# Reshaping a minibinder for a Serratia DUF1883 protein

The target, a DUF1883 domain-containing protein from Serratia: MDFLHAQLHLKMGDVVEVHCDRPCTILLMDDAAFAGYTHGQPGRHHGGHCDELPARFTAPADGVWHVVIDAGQFNSALTHSINIYPVN

The starting binder, 79 residues long: DLALYARIFAKQRMRNPGRSPDIEEVIEVAEPERRVDEQGRPYYRIRRILRVRRNGREREYPSILNMPAAQFEAAVARQ

Predicted complex (target, then binder):
């Protein structure tokens, strides 16, 4: 894979905050959207969109969610973090 | 070297200055597994548990981090 990926088990309302040390695409996706993303489908995301860093997403439902950090083809030595703020 | 990997991934915690922070930390890191995706591209699969403390309560989040092999290997080399 050419991107950093984290699979997370979240509860609806949990906030996921993502930092990256450079300009990048940061997405939150469900299983179906992630499957499409891994097969080179155009960059639509489900559940969130990065409009500035750090990126913040609220989990729309309980379940498995996929965070993607895609800095293009030069990902070496990328510094990132993924932080979770529980709804309760 | 499991101790090395624990140091790399157990310290991935950031505080958001614009928020009232709960403490988040990586508390467990399994041995990273080198894998190859469907397109033949190498990556590491890292199983970990994130612990978040809020109002004196702790919650654990199972996590799987998949990292491009070049990025993982660069991070190891910097240690």
């Amino acid at each position: 894979m050419d991107f950093l990926h984290a699979q997370l088990h979240l509860k609806m309302g949990d906030v996921v905050e993502v930092h990256c040390d450079r300009p990048c695409t940061i997405l939150l996706m469900d299983d179906a959207a992630f499957a499409g993303y891994t097969h080179g489908q155009p960059g639509r995301h489900h559940g969130g969109h990065c409009d500035e860093l750090p990126a913040r997403f609220t989990a729309p439902a309980d379940g498995v969610w996929h965070v993607v950090i895609d800095a293009g083809q030069f990902n070496s030595a990328l510094t990132h973090s993924i932080n979770i703020y529980p709804v309760n | 070297d499991l101790a090395l990997y624990a140091r790399i991934f157990a310290k991935q915690r950031m505080r958001n200055p614009g928020r009232s922070p709960d403490i988040e930390e990586v508390i467990e890191v399994a041995e990273p597994e080198r894998r190859v995706d469907e397109q033949g591209r190498p990556y590491y699969r890292i199983r970990r548990i994130l612990r978040v403390r809020r109002n004196g309560r702790e919650r654990e989040y199972p996590s799987i981090l998949n990292m491009p092999a070049a990025q993982f290997e660069a991070a190891v080399a910097r240690q």

The binder's fourth strand pairs with the target's backbone at His5 and Gln7. Around this pairing, the site takes in the target's N-terminus, its loop at Ala77 and Leu78, and a patch joining Asp14 to its C-terminal stretch.

All structures and binding effects here, however plausible, are computed predictions rather than measurements. Each mutant is built on, and compared with, the incumbent, the best design so far.

## 1. L65Y+N66L+P68Y

On the pairing strand, binder Leu65 touches target Leu4, Pro68 touches target Phe3, and Asn66 hydrogen-bonds to target His5. Is L65Y+N66L+P68Y predicted to be enhancing, neutral or detrimental?

Strongly detrimental, with no reliable bound arrangement. Adding bulky rings while removing a polar side chain may disrupt the pairing.

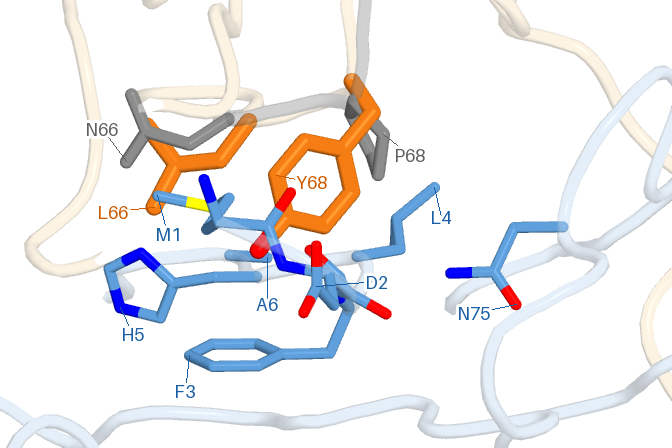
N66L+P68Y laid onto the earlier pose near target Phe3 and His5, with old side chains gray, new ones orange and target residues blue. Only one of the repeated predictions is pictured each time, with dashes for its possible hydrogen bonds; the description keeps to bonds found in a majority of the models.

## 2. Y61R+A74Y

Binder Tyr61 nestles against target Leu10, Ile84 and Pro86 and hydrogen-bonds to Asp14. Ala74, in the binder's second helix, touches target Ala77. Is Y61R+A74Y an upgrade?

No, a large predicted downgrade, and the binder cannot be placed with confidence. Arginine probably suits that mostly nonpolar patch poorly, and tyrosine may crowd the helix contact.

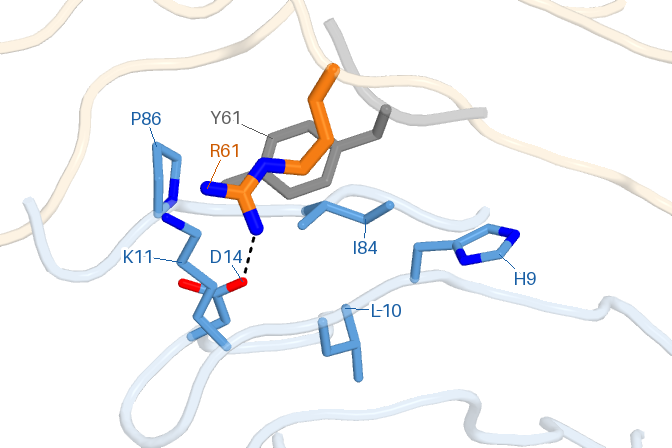
Y61R beside target Leu10, Asp14, Ile84 and Pro86.

## 3. Q12R+M14P+S63A

Binder loop residue Gln12 has no lasting contact, nearby Met14 grazes target Asn83 and Tyr85, and strand residue Ser63 grazes target Gln7 and Leu8. Does Q12R+M14P+S63A gain or lose affinity?

It gains a great deal of predicted affinity and becomes the incumbent. Pro14 settles on target Asn83 and binder Leu50 reaches target Ile84, while Arg12 and Ala63 only brush the surface. Proline may stiffen the loop usefully, though its contribution is not isolated.

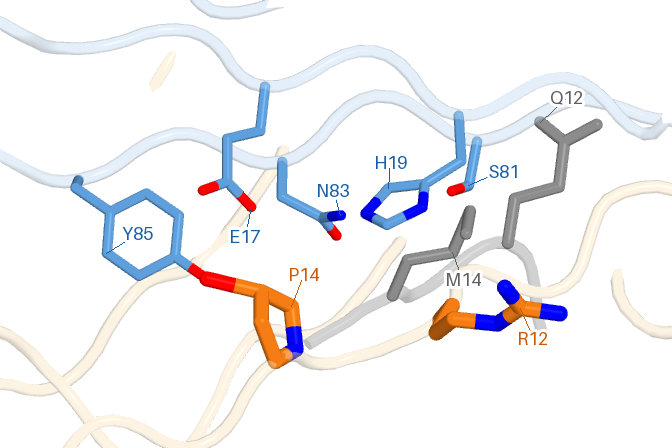
Q12R+M14P near target Ser81, Asn83 and Tyr85, with the old binder laid onto the new pose.

## 4. R12T+R19S

In the binder's loop, Arg12 brushes target Ser81 and Asn83, while Arg19 now has no regular partner. Is R12T+R19S favourable or unfavourable for binding?

Neither; it looks neutral in the prediction, and the incumbent stays. Neither new residue holds the target, and binder Arg15 comes near the like-charged target Arg56. Both replaced arginines appear dispensable.

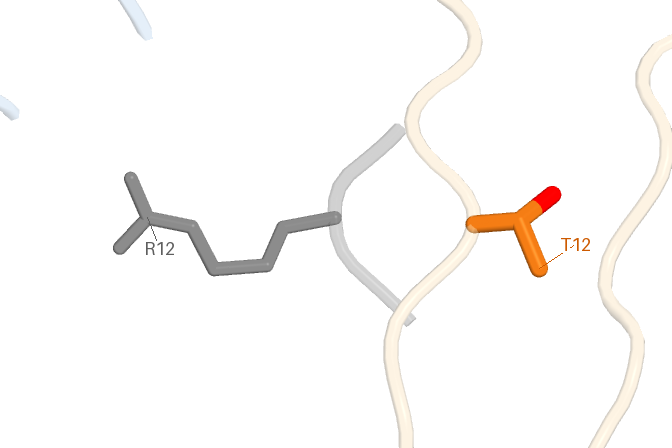
R12T, with the old binder laid onto the new pose and no target residue close enough to draw.

## 5. D37L+R41H

Binder Asp37, on the second strand, hydrogen-bonds to the backbone of target Met1. Arg41, on the third, touches that methionine and forms a salt bridge with target Asp2. Does D37L+R41H make the binder bind better?

No, it is predicted to bind far worse. Leu37 loses contact, and binder Glu38 releases target His39. His41 hydrogen-bonds to Asp2, but a mostly uncharged histidine is probably a poor substitute for arginine's positive charge.

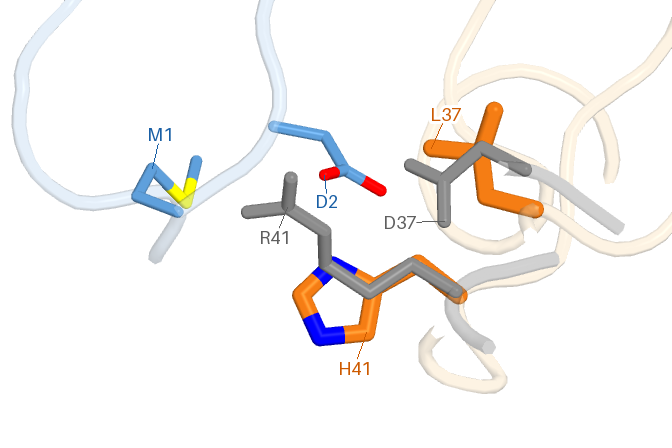
D37L+R41H beside target Met1 and Asp2.

## 6. K11R+P14A+R78K

In the binder, Lys11 skims target Ser81, Pro14 rests on target Asn83, and helical Arg78 skims the target's Ser76–Leu78 loop. How does binding shift, if at all, with K11R+P14A+R78K?

Predicted binding shifts sharply downward. Arg11 adds hydrogen bonds to target Asn83 and the Ile82 backbone, but Ala14 disengages, and binder Leu50 and Leu65 lose their packing. Lys78 barely reaches the target. Losing proline's rigidity may outweigh the new bonds.

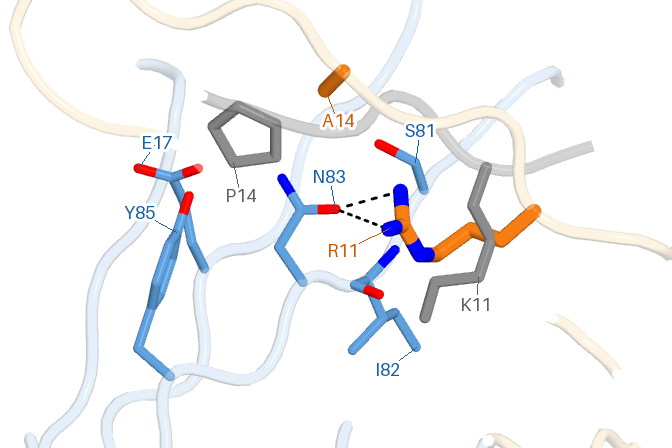
K11R+P14A near target Ser81, Ile82 and Asn83.

## 7. A10G+N16R+N66D+Q71H

Binder loop residues Ala10 and Asn16 lack stable contacts. Asn66 meets target Met1 and His5, while helical Gln71 touches target Ser76 and hydrogen-bonds to the Asn75 backbone. Is A10G+N16R+N66D+Q71H enhancing, neutral or detrimental for predicted affinity?

Enhancing, so it becomes the incumbent. Gly10 and Arg16 remain unengaged, and Asp66 preserves asparagine's contacts. His71 keeps the backbone bond and lays its ring against target Leu4 and Leu78. The binder shifts, and its Arg54 forms a salt bridge with target Asp14. Either the ring packing or the bridge could explain the gain.

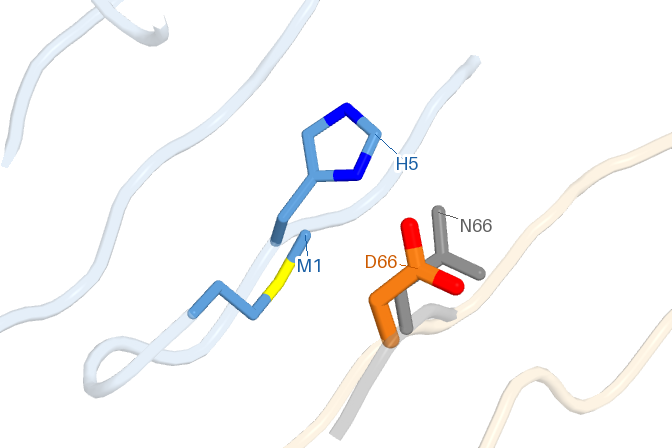
N66D beside target Met1 and His5.

## 8. L65T+H71W

Binder Leu65 lightly touches target His5, Ala6 and His80, while His71 combines leucine packing with its bond to target Asn75. Is L65T+H71W an upgrade?

No, a predicted downgrade. Both new residues lean on target Leu4, and Trp71 still meets target Leu78, but the Asn75 bond disappears. The binder moves, breaking its Arg54 salt bridge. Packing alone may be insufficient at position 71.

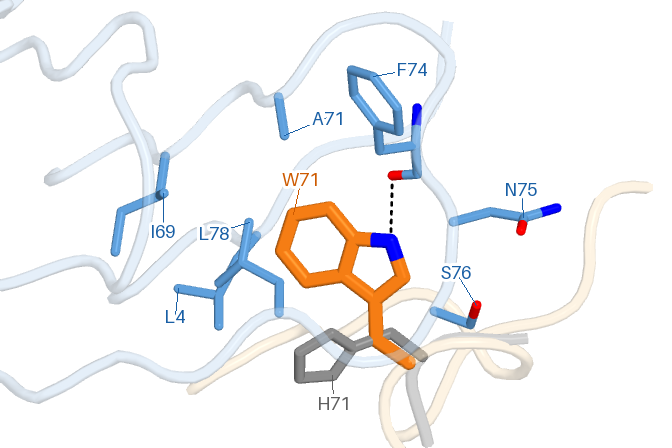
H71W among target Leu4, Asn75, Ser76 and Leu78.

## 9. Y43A+R53V+R54K+P68I

On the binder's third strand, Tyr43 covers target Met1, Arg53 grazes target Pro86, and Arg54 engages target Lys11, Asp14 and Pro86. Binder Pro68 sits on target Asp2 and Phe3. Does Y43A+R53V+R54K+P68I gain or lose affinity?

It loses much of its predicted affinity. In a shifted pose, Ala43 and Val53 make no lasting contact and Ile68 misses Phe3. Lys54 reaches target Pro86 and Asn88 but forms no salt bridge despite its charge. Losses at both ends of the site probably add up.

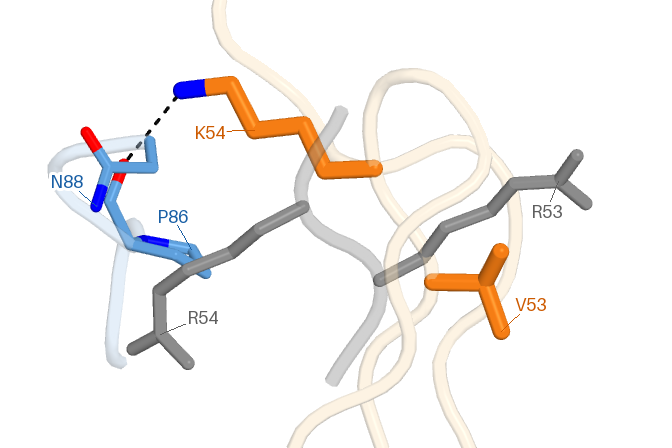
R53V+R54K near target Pro86 and Asn88, with the old binder laid onto the new pose.

## 10. R13L+P68W+H71I+R78L

Binder Arg13 lies on target Asn83, and Arg78 skims the target's Ala77–Thr79 loop. Pro68 and His71 together cover target Asp2 through Leu4. Is R13L+P68W+H71I+R78L favourable or unfavourable?

Very unfavourable in the prediction, with no convincing complex. Tryptophan may be too large for proline's place, and isoleucine's side chain cannot hydrogen-bond to target Asn75.

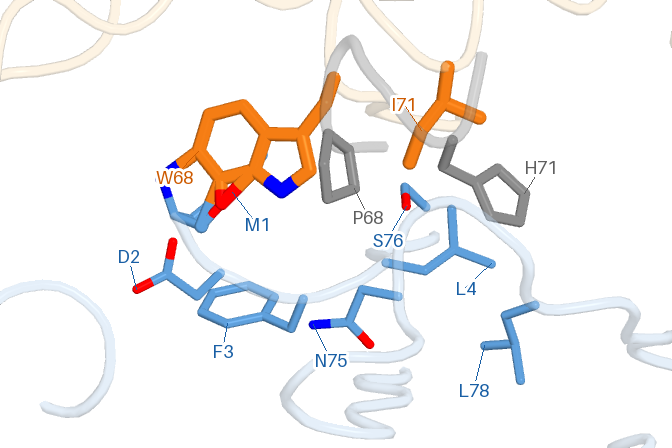
P68W+H71I near target Asp2, Phe3, Leu4, Asn75 and Leu78.

## 11. Y43N+N55S+L65V+A70G

Binder Tyr43 rests on target Met1, and loop residue Asn55 hydrogen-bonds to the backbone of target Asn88. Leu65 and Ala70 make glancing contacts around target Ala6 and Ser76, respectively. Does Y43N+N55S+L65V+A70G improve binding?

No, it is expected to bind worse. Asn43 scarcely reaches Met1, Ser55 lets go, and Val65 and Gly70 remain peripheral. The pose moves, and binder Tyr61 replaces Arg54 at target Asp14. The smaller side chains probably give up useful packing.

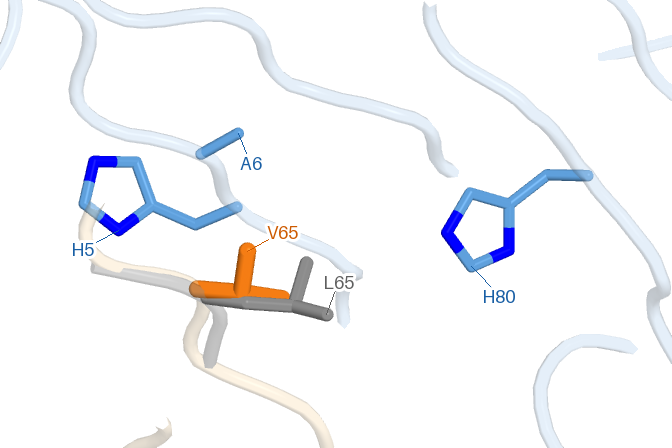
L65V near target His5, Ala6 and His80.

## 12. R12A+R15V+P42N+A63R

Binder Arg12 and Arg15 have no steady partners, Pro42 brushes target Met1, and Ala63 brushes target Gln7 and Leu8. Which way, if any, does binding shift with R12A+R15V+P42N+A63R?

Modelled binding shifts downward. Val15 meets target Asn83, and Arg63 lies on target Leu8 and hydrogen-bonds to the Ile82 backbone. However, the binder repositions and loses its Arg54 salt bridge. Placing a charge among nonpolar residues may cost more than these contacts return.

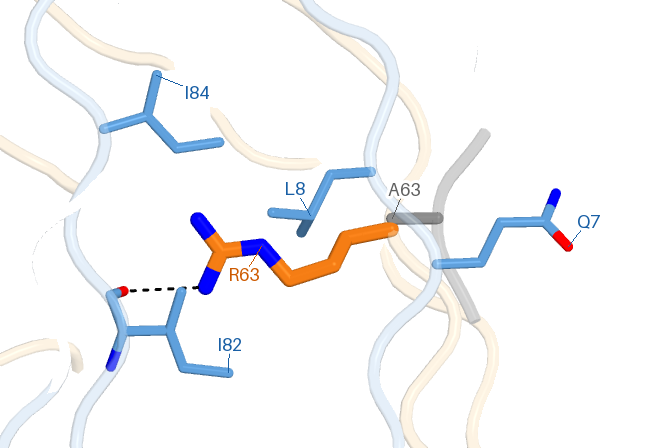
A63R among target Gln7, Leu8, Ile82 and Ile84.

## 13. A63M+A70T

Binder Ala63 only just reaches target Gln7 and Leu8, as helical Ala70 does target Ser76. Is A63M+A70T enhancing, neutral or detrimental?

Neutral, by prediction, so the incumbent stays. Met63 fits against target Leu8 and Ile82, while Thr70 remains marginal. Binder Tyr61 again takes over target Asp14 from Arg54. A long nonpolar side chain seems tolerated at position 63, its packing perhaps offset by the lost salt bridge.

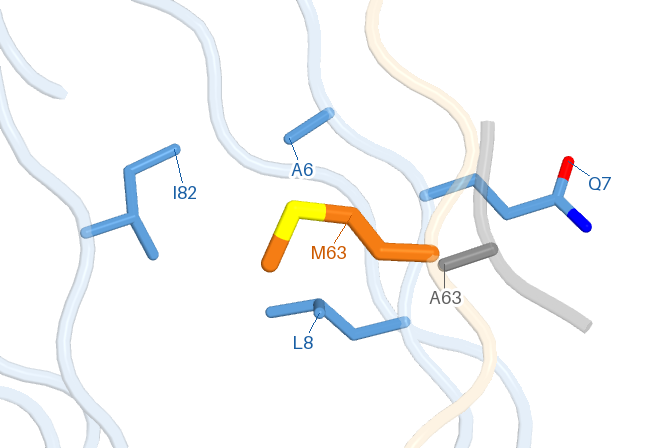
A63M among target Ala6, Gln7, Leu8 and Ile82.

## 14. R59W+D66V+M67I

Along the binder's pairing strand, Arg59 is now unengaged, Asp66 hydrogen-bonds to target His5, and Met67 grazes target Phe3 and Leu4. Is R59W+D66V+M67I an upgrade?

No, a severe predicted downgrade, and no dependable pose emerges. As with leucine earlier, valine at position 66 offers His5 no side-chain hydrogen bond. That is a plausible cause, although both mutants carry other substitutions.

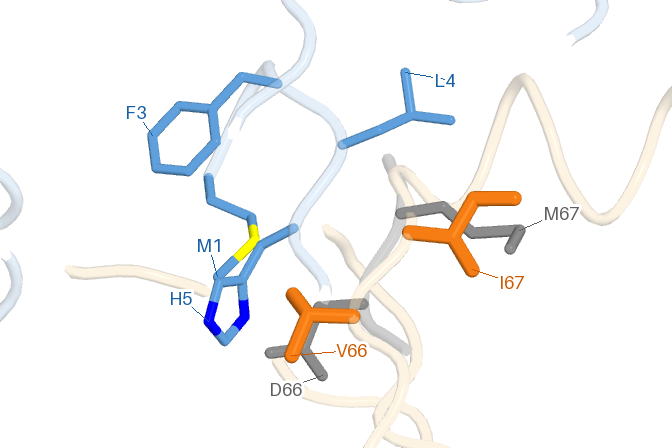
D66V+M67I laid onto the earlier pose near target Met1, Phe3, Leu4 and His5.

## 15. R59D+H71N

Binder Arg59 has no lasting contact, while His71 touches target Leu4 and Leu78 and bonds to the Asn75 backbone. Does R59D+H71N gain or lose affinity?

It gains predicted affinity and becomes the incumbent. Asn71 hydrogen-bonds to the backbones of target Asn75 and Leu78 while touching Leu4 and Ser76. Binder Ile23, Leu65 and Ala70 settle on target Asn83, His80 and Ser76, respectively. The compact amide probably suits the loop's backbone. Asp59 stays unengaged, so contacts cannot explain any part it plays.

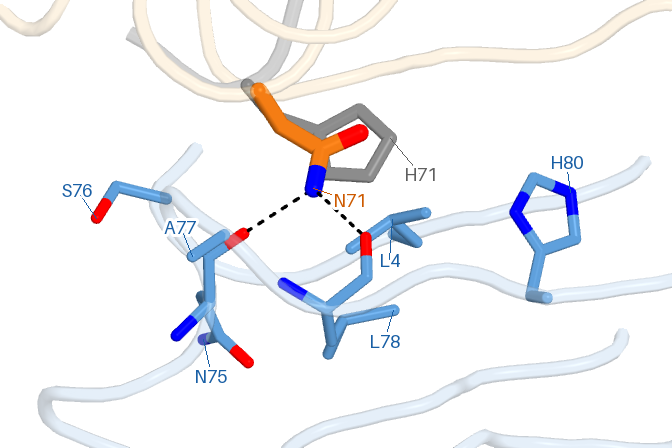
H71N among target Leu4, Asn75, Ser76 and Leu78.

## 16. D22N+R41T+I46A+R54D

Binder Asp22 skims target Ile84 through Pro86, and Ile46 has no stable contact. Arg41 and Arg54 form salt bridges with target Asp2 and Asp14, respectively. Is D22N+R41T+I46A+R54D favourable or unfavourable?

Strongly unfavourable for predicted binding. Both bridges vanish, Asn22 and Ala46 hold nothing, and the shifted binder loses its Lys11 hydrogen bonds to target Ile82 and Asn83. Removing the positive partners of the target's aspartates is the likeliest cause, though Ala46 might also loosen the fold.

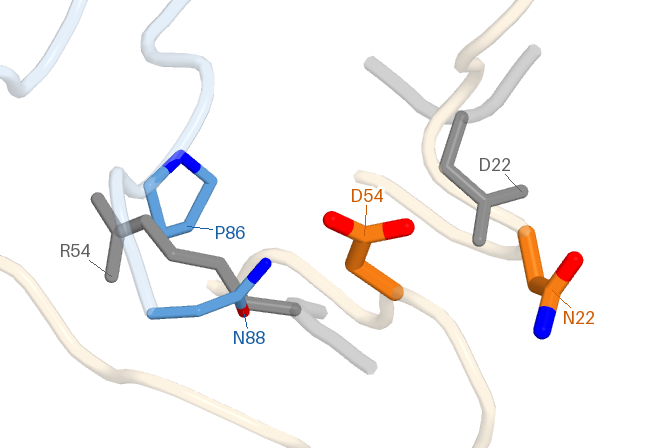
D22N+R54D near target Pro86 and Asn88, with the old binder laid onto the new pose.

## What does this target want from a binder?

The best design is mutant 15: DLALYARIFGKRRPRRPGRSPDIEEVIEVAEPERRVDEQGRPYYRIRRILRVRRNGREDEYPAILDMPAANFEAAVARQ

It carries A10G+Q12R+M14P+N16R+R59D+S63A+N66D+Q71N and is predicted to bind far better than the starting design.

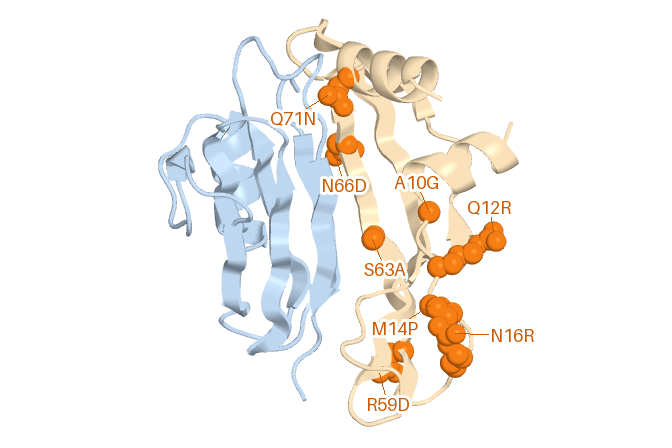
The final complex, with the target pale blue, the binder pale orange and side chains that differ from the start as orange spheres.

The predictions favour a central strand pairing, binder Ile64 and Asp66 with target Gln7 and His5, supported by asparagine or aspartate at binder position 66 and proline at 68. At 71, they favour a compact hydrogen-bonding side chain such as asparagine.

At the target's N-terminus, they favour keeping the binder's acidic Asp37, positive Arg41 and aromatic Tyr43. Across the site, they favour binder Arg54 facing target Asp14, aromatic Tyr61 and polar Asn55 nearby, and Pro14 in the loop that runs past target Asn83.

They disfavour nonpolar residues at binder position 66, bulky ones at 68, loss of the backbone bonding at 71, arginine at 61 or 63, and replacement of Arg41 or Arg54. Every mutant combines substitutions, so each of these preferences is an inference.